Tuning a minibinder against a bacterial DUF1330 protein

The target is a bacterial protein containing a DUF1330 domain. Its binding site spans helices, strands and loops, and mixes hydrophobic side chains with acidic ones.

The target sequence: MAKQIPAYLVASSFMAEGHGSLDPYGNAIHPLMEKYGGELLVGGDPKQFMDMYEGEWKEGARFTLFRFPSMDALQSFWNSEDYQKVKHLRTDVIPPNFTFGVEGFDMEAWEKEHSNA

The starting binder, 76 residues long: SITLREVLERYRALQRVAKDSPDANVRAAAFRTAMSMASGGSPDPAELLRKGRAALEANRAELSPEGFRRLERILQ

All structures and binding effects described here are computed, not measured.

The binder's second helix supplies much of the starting interface, laying F31 and M35 against a patch that includes the target's G26, I29, M33, L40 and F66. Its first helix reaches target residues such as E39, D45 and F49. Each mutant is made from the running best, initially the starting design, and compared with it. Substitutions carry forward only when the mutant comes out ahead.

Is complex formation favored or disfavored by K19->H + R32->L + L48->M? Strongly disfavored, the prediction says. The binder's K19 forms a salt bridge with target E39, while R32 and L48 rest on target N27 and F49. Histidine is shorter than lysine and mostly uncharged, so it probably gives up that bridge, but the mutant has no reliable bound structure to check.

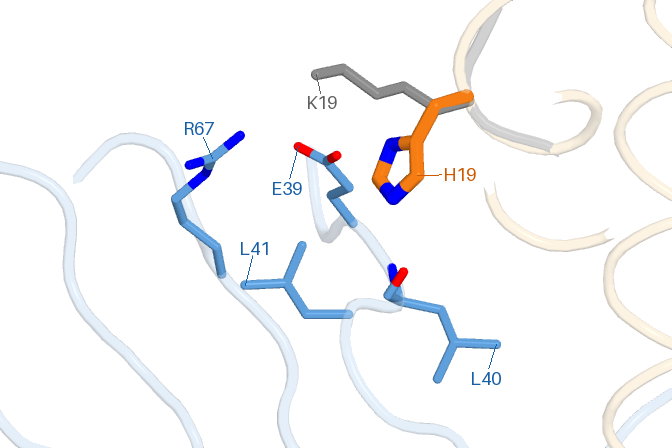
K19->H overlaid on the earlier pose near target E39 and R67, with the old side chain gray, the new one orange and target residues blue. In every panel, a dashed line is a polar contact in that particular model; the description keeps to bonds found in a majority of the models.

Does F31->R + A34->I + S39->W bring about stronger binding than the running best? No, predicted binding weakens greatly, and no clear pose emerges. All three sit on the binder's second helix, where A34 grazes target L40 and S39 meets L22. A likely culprit is arginine at 31, which would push a charge into the hydrophobic patch.

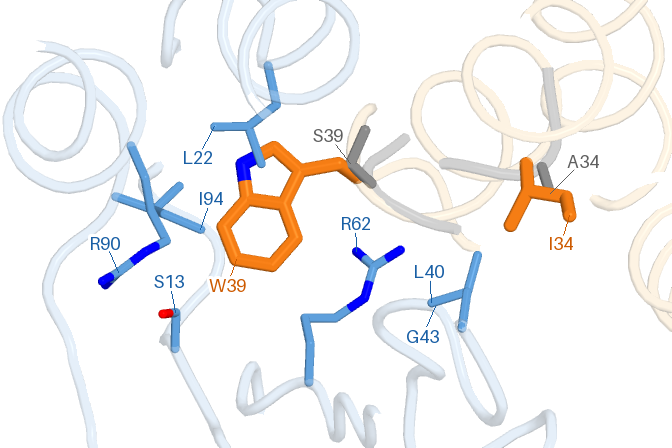
S39->W and A34->I on the earlier pose, near target L22, L40 and I94.

Does Q15->M + R27->A + F31->A improve binding, or is it a liability? It's a severe liability in the model, which cannot place the binder with confidence. Binder Q15 normally hydrogen-bonds to the backbone of target L41, and R27 pairs with target E34. The alanines remove both that positive charge and the ring at 31, plausibly leaving the second helix little to hold on with.

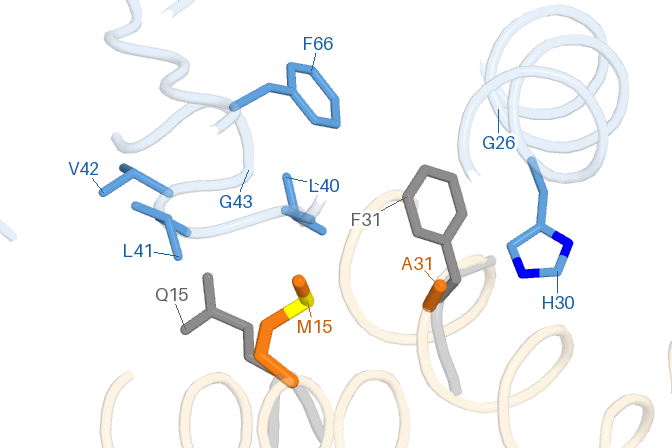
F31->A and Q15->M on the earlier pose, near target H30, L41 and F66.

Is the R27->S + S39->M + P43->N mutant a poorer binder than the running best? Yes, it is predicted to be far poorer. Serine cannot replace the salt bridge to target E34, which may explain the drop. Position 39 faces target L22 and the loop residue P43 only brushes Q48, but without a dependable pose their share is unknown.

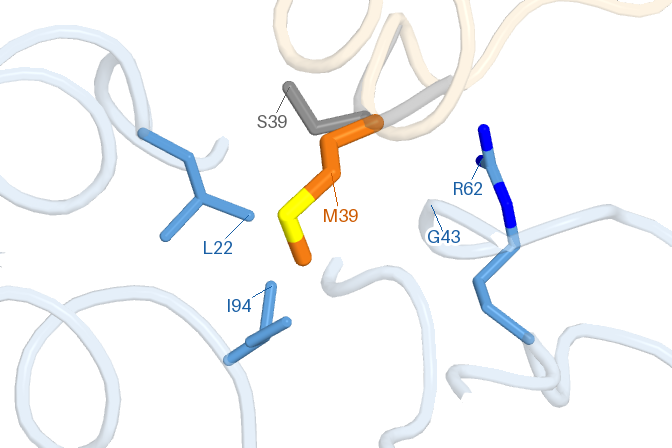
S39->M on the earlier pose, near target L22, R62 and I94.

Is complex formation favored or disfavored by L4->A + F31->Y + S36->A? It is computed to be heavily disfavored, with no settled binding mode. The alanines shorten the binder's L4, which lies against target Q48 and F49, and remove the S36 hydroxyl that bonds to target D23. Tyrosine keeps a ring at 31 but adds a polar group that the patch may accommodate poorly.

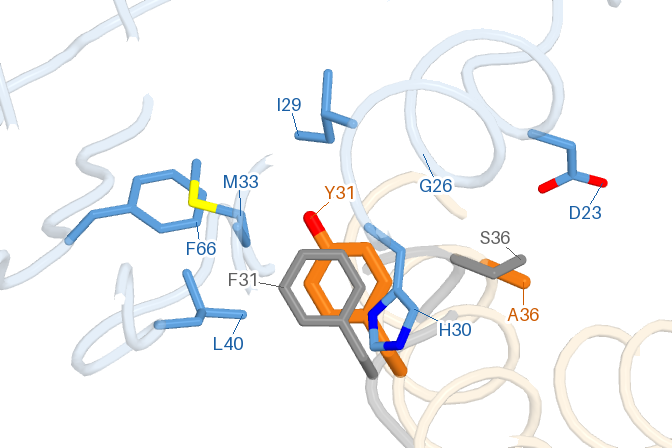
F31->Y and S36->A, with target D23, H30, M33 and F66.

Does S36->Y + A38->D + P43->N strengthen binding? No, modelled binding is much weaker, and the pose is uncertain. The binder's small A38 fits against target G43 and G44, with its backbone bonded to R62. Aspartate could crowd that loop and repel nearby target D45, while tyrosine at 36 is probably too long to reproduce serine's bond to D23.

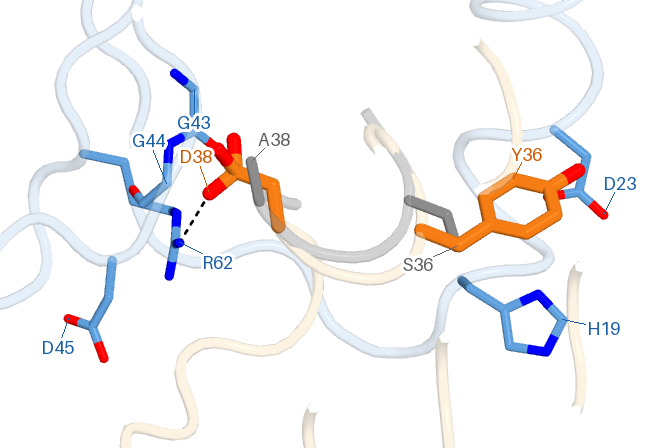
A38->D and S36->Y, with target D23, G43, G44 and D45.

Does F31->V + A38->W + S42->V improve binding, or is it a liability? It's predicted to be a major liability. No trustworthy complex results, but the sizes suggest a mismatch: valine would underfill the patch at 31, and tryptophan would need far more room than alanine against the target's glycines. The binder's loop residue S42 only skims target Q48.

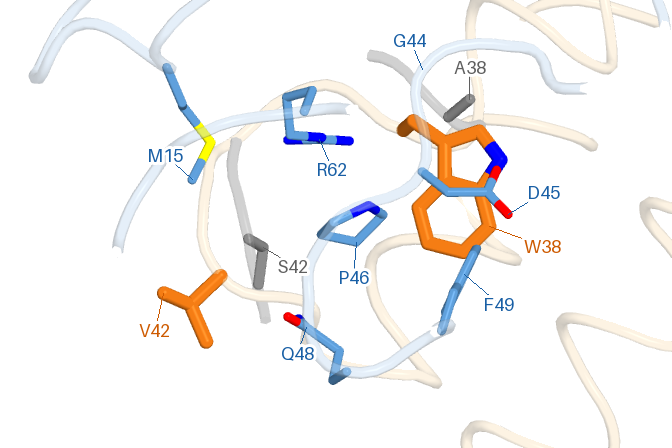
A38->W and S42->V on the earlier pose, near target G44, Q48 and R62.

Is the Q15->E + M35->V + S39->Y mutant a poorer binder? Yes, it is computed to be poorer, and its placement is unresolved. The binder's M35 reaches target G26 and L40, and valine, shorter and less suited to a helix, may fail to do so. The effects of a new charge near target L41 and a phenol ring near L22 cannot be separated from that.

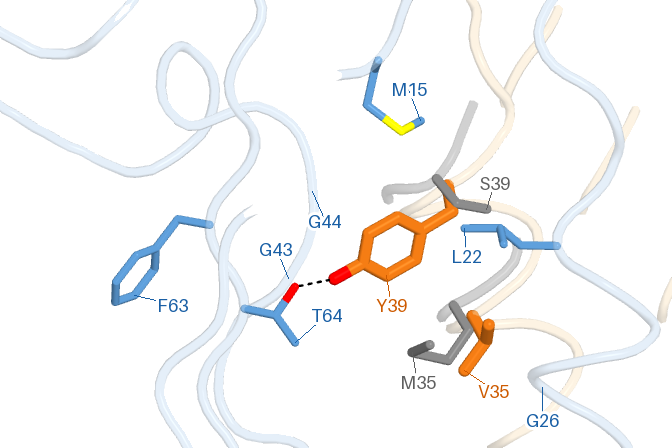
S39->Y and M35->V, with target M15, L22, G26 and T64.

Is complex formation favored or disfavored by L4->F + R27->K + F31->E? Strongly disfavored in the model, which finds no convincing arrangement. Phenylalanine stays hydrophobic beside target F49, and lysine stays positive beside E34. Suspicion therefore falls on glutamate at 31, since burying a carboxylate against target I29, M33 and F66 should be costly.

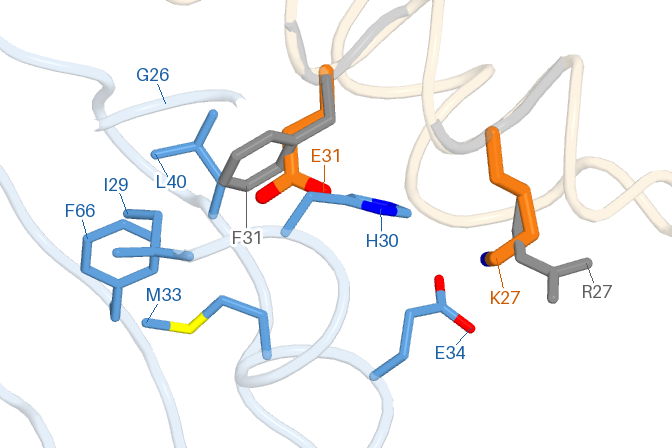
F31->E and R27->K on the earlier pose, near target I29, M33, E34 and F66.

Does K19->Y + F31->Q + M35->Q bring about stronger binding? No, binding is expected to weaken sharply, and the pose is again in doubt. The glutamines offer polar amides to a target surface that F31 and M35 cover with nonpolar groups, probably a poor exchange. Tyrosine at 19 also removes the charge that pairs with target E39.

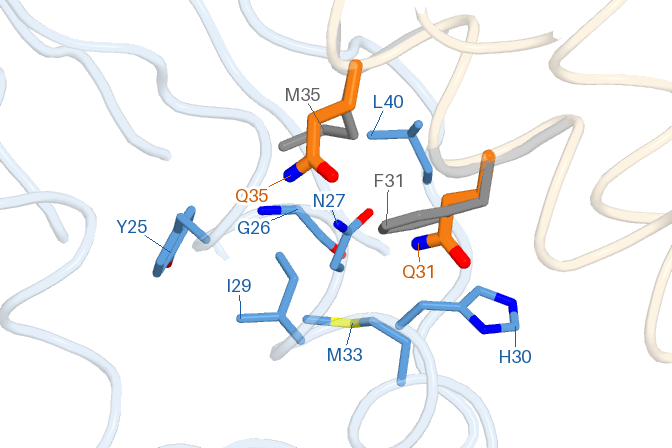
F31->Q and M35->Q on the earlier pose, near target G26, I29, H30 and L40.

Does Q15->R + K19->M + S36->A improve binding, or is it a liability? It's a predicted liability, with no well-defined complex. The binder keeps F31 and M35 but loses the groups that engage target E39 and D23, and gains a long, charged side chain near L41. This hints that polar contacts around the hydrophobic patch also count.

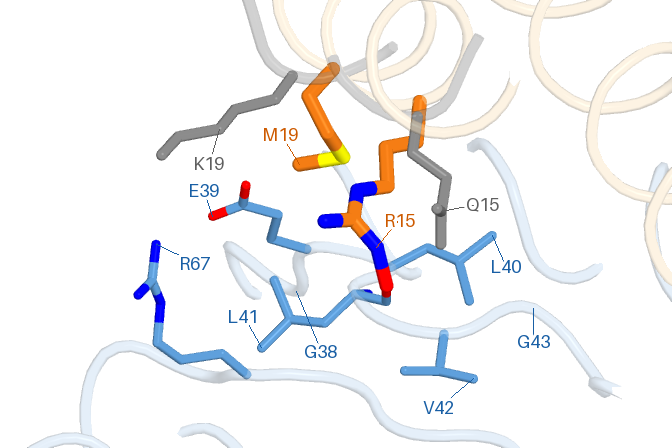
Q15->R and K19->M, with target E39, L41 and R67.

Is the L4->R + K19->F + S36->T mutant a poorer binder than the running best? Yes, poorer by prediction, and the starting design stays in place. Threonine keeps a hydroxyl for target D23, so the likelier costs are a charge beside target F49 and the loss of one beside E39. The modelled pose is too uncertain to confirm either.

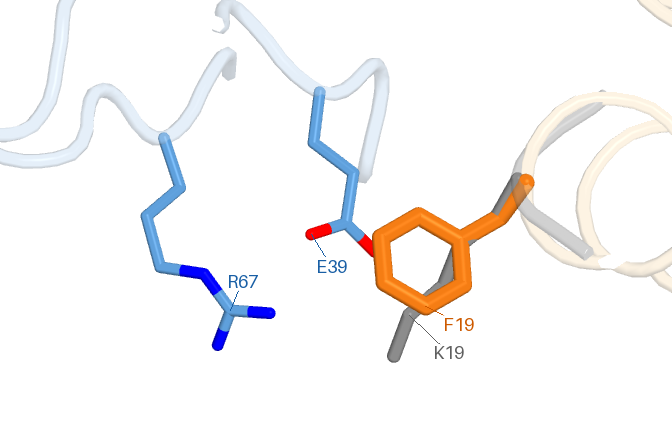
K19->F on the earlier pose, near target E39 and R67.

Is complex formation favored or disfavored by Y11->I + A58->R + E62->K? Neither; predicted formation is about the same, so the mutant is not kept. The binder loses Y11's hydrogen bonds to target G43 and D45, along with Q15's to L41. In return, R58 on the third helix forms a salt bridge with target D23, and Q15 and M35 settle against target L40 and F66. Neither I11 nor K62 makes a lasting contact. Gains may offset losses, or those hydrogen bonds may be worth little.

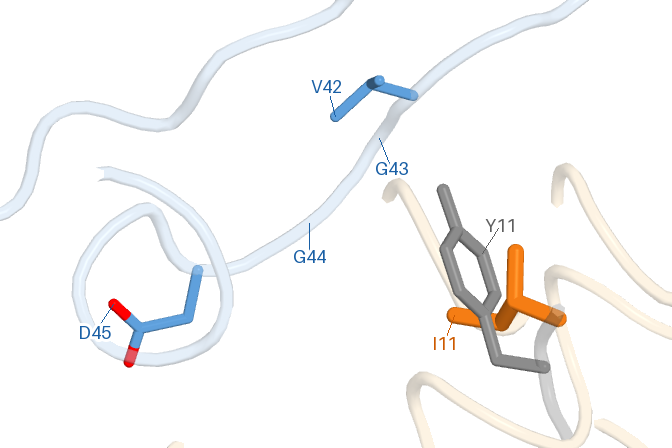
Y11->I, with target G43, G44 and D45.

Does Y11->I + Q15->A + S39->F bring about stronger binding than the running best? Yes, much stronger binding is predicted, and this mutant becomes the running best. Where the binder's S39 meets only target L22, phenylalanine reaches target M15, L22 and I94. Binder M35 also gains target F66, and K19 no longer sits close to the positive charge of target R67. With I11 making no steady contact and A15 just grazing target L40, hydrophobic burial at 39 is the likeliest cause, though it is not isolated. The earlier tryptophan, methionine and tyrosine at 39 each came with other changes that could have masked a benefit.

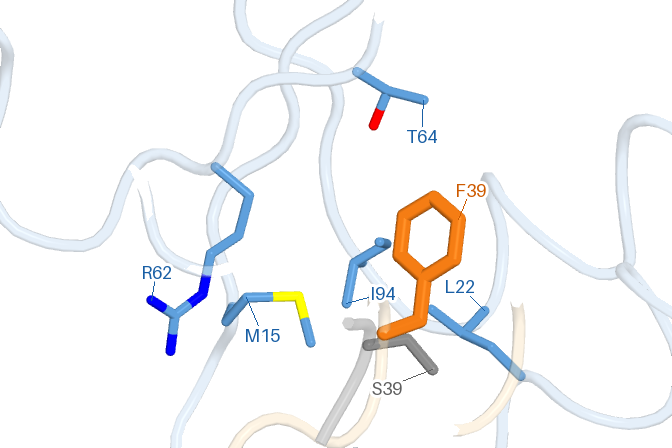
S39->F, with target M15, L22, T64 and I94.

Does R5->S + R32->N + A55->M improve binding, or is it a liability? It improves predicted binding, and all three substitutions carry forward. Binder position 5 goes from a glancing touch on target Q48 to a hydrogen bond involving the backbone. N32 still rests on target N27 and now hydrogen-bonds to it, as suits two amides. On the third helix, M55 reaches target D23, which alanine does not. Any of these could contribute.

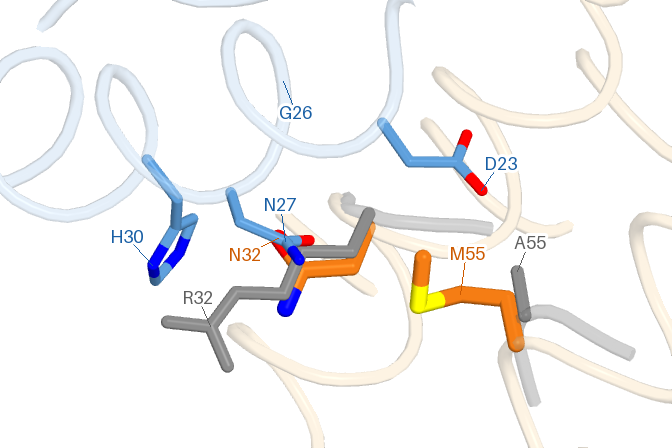
R32->N and A55->M, with target D23, N27 and H30.

Is the A15->M + S36->H + A38->T mutant a poorer binder than the running best? Yes, far poorer in the model. The local contacts do not explain it: the new methionine lies against target L40, histidine keeps the hydrogen bond to D23, and threonine holds G43 while adding a backbone bond to R62. Elsewhere, binder S5 and L8 lose target Q48 as S42 picks it up, and K19 slips off target E39 and nears R67 again. The larger side chains may be nudging the whole binder out of position.

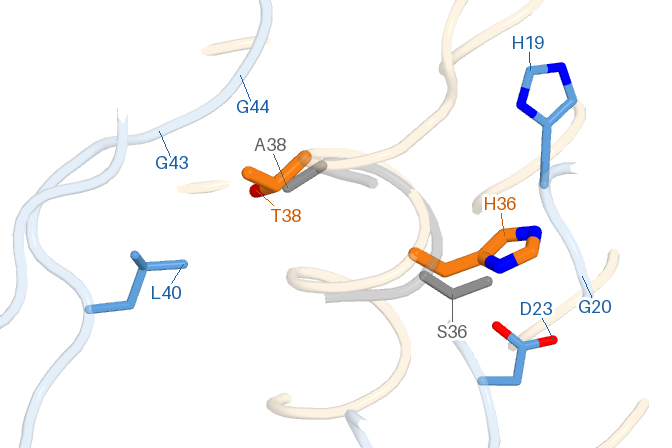
A38->T and S36->H, with target D23, G43 and G44.

Is complex formation favored or disfavored by S5->L + R27->Y + M35->N? It is predicted to be strongly disfavored, with no reliable pose. Tyrosine cannot keep the salt bridge to target E34, and asparagine is probably too short and polar to replace methionine against target G26 and F66. Whether leucine at 5 preserves the bond to target Q48 is unknown.

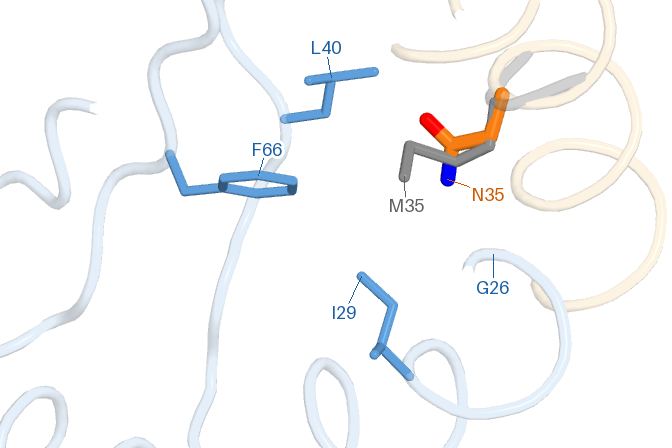
M35->N on the earlier pose, near target G26, I29, L40 and F66.

The best design overall carries R5->S + Y11->I + Q15->A + R32->N + S39->F + A55->M. Its interface is modelled with confidence, and its predicted binding is far better than that of the start.

Its sequence: SITLSEVLERIRALARVAKDSPDANVRAAAFNTAMSMAFGGSPDPAELLRKGRAMLEANRAELSPEGFRRLERILQ

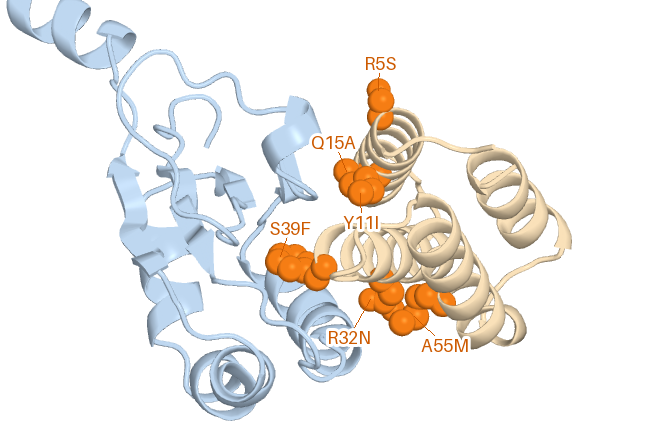
The final complex, with the target pale blue, the binder pale orange and side chains that differ from the start as orange spheres.

The predictions favor a binder whose second helix presents a hydrophobic face: phenylalanine at 31 against target I29, H30, M33 and F66, methionine at 35 against G26 and F66, and phenylalanine at 39, which in the final model lies against L22 and T64. Around that face they favor polar partners, with arginine at 27 for target E34, asparagine at 32 for N27 and serine at 36 for D23, plus a small alanine at 38 against G43. The binder's other helices add support, with L4, S5 and L8 in the region of target Q48 and F49, K19 against E39, and M55 against D23. Hydrogen bonds from binder positions 11 and 15 appear dispensable.

Because the substitutions come in groups, each preference is an inference. Taken together, the predictions argue against shrinking or adding polarity to binder positions 31 and 35, enlarging 36 and 38, or removing the positive charges at 19 and 27.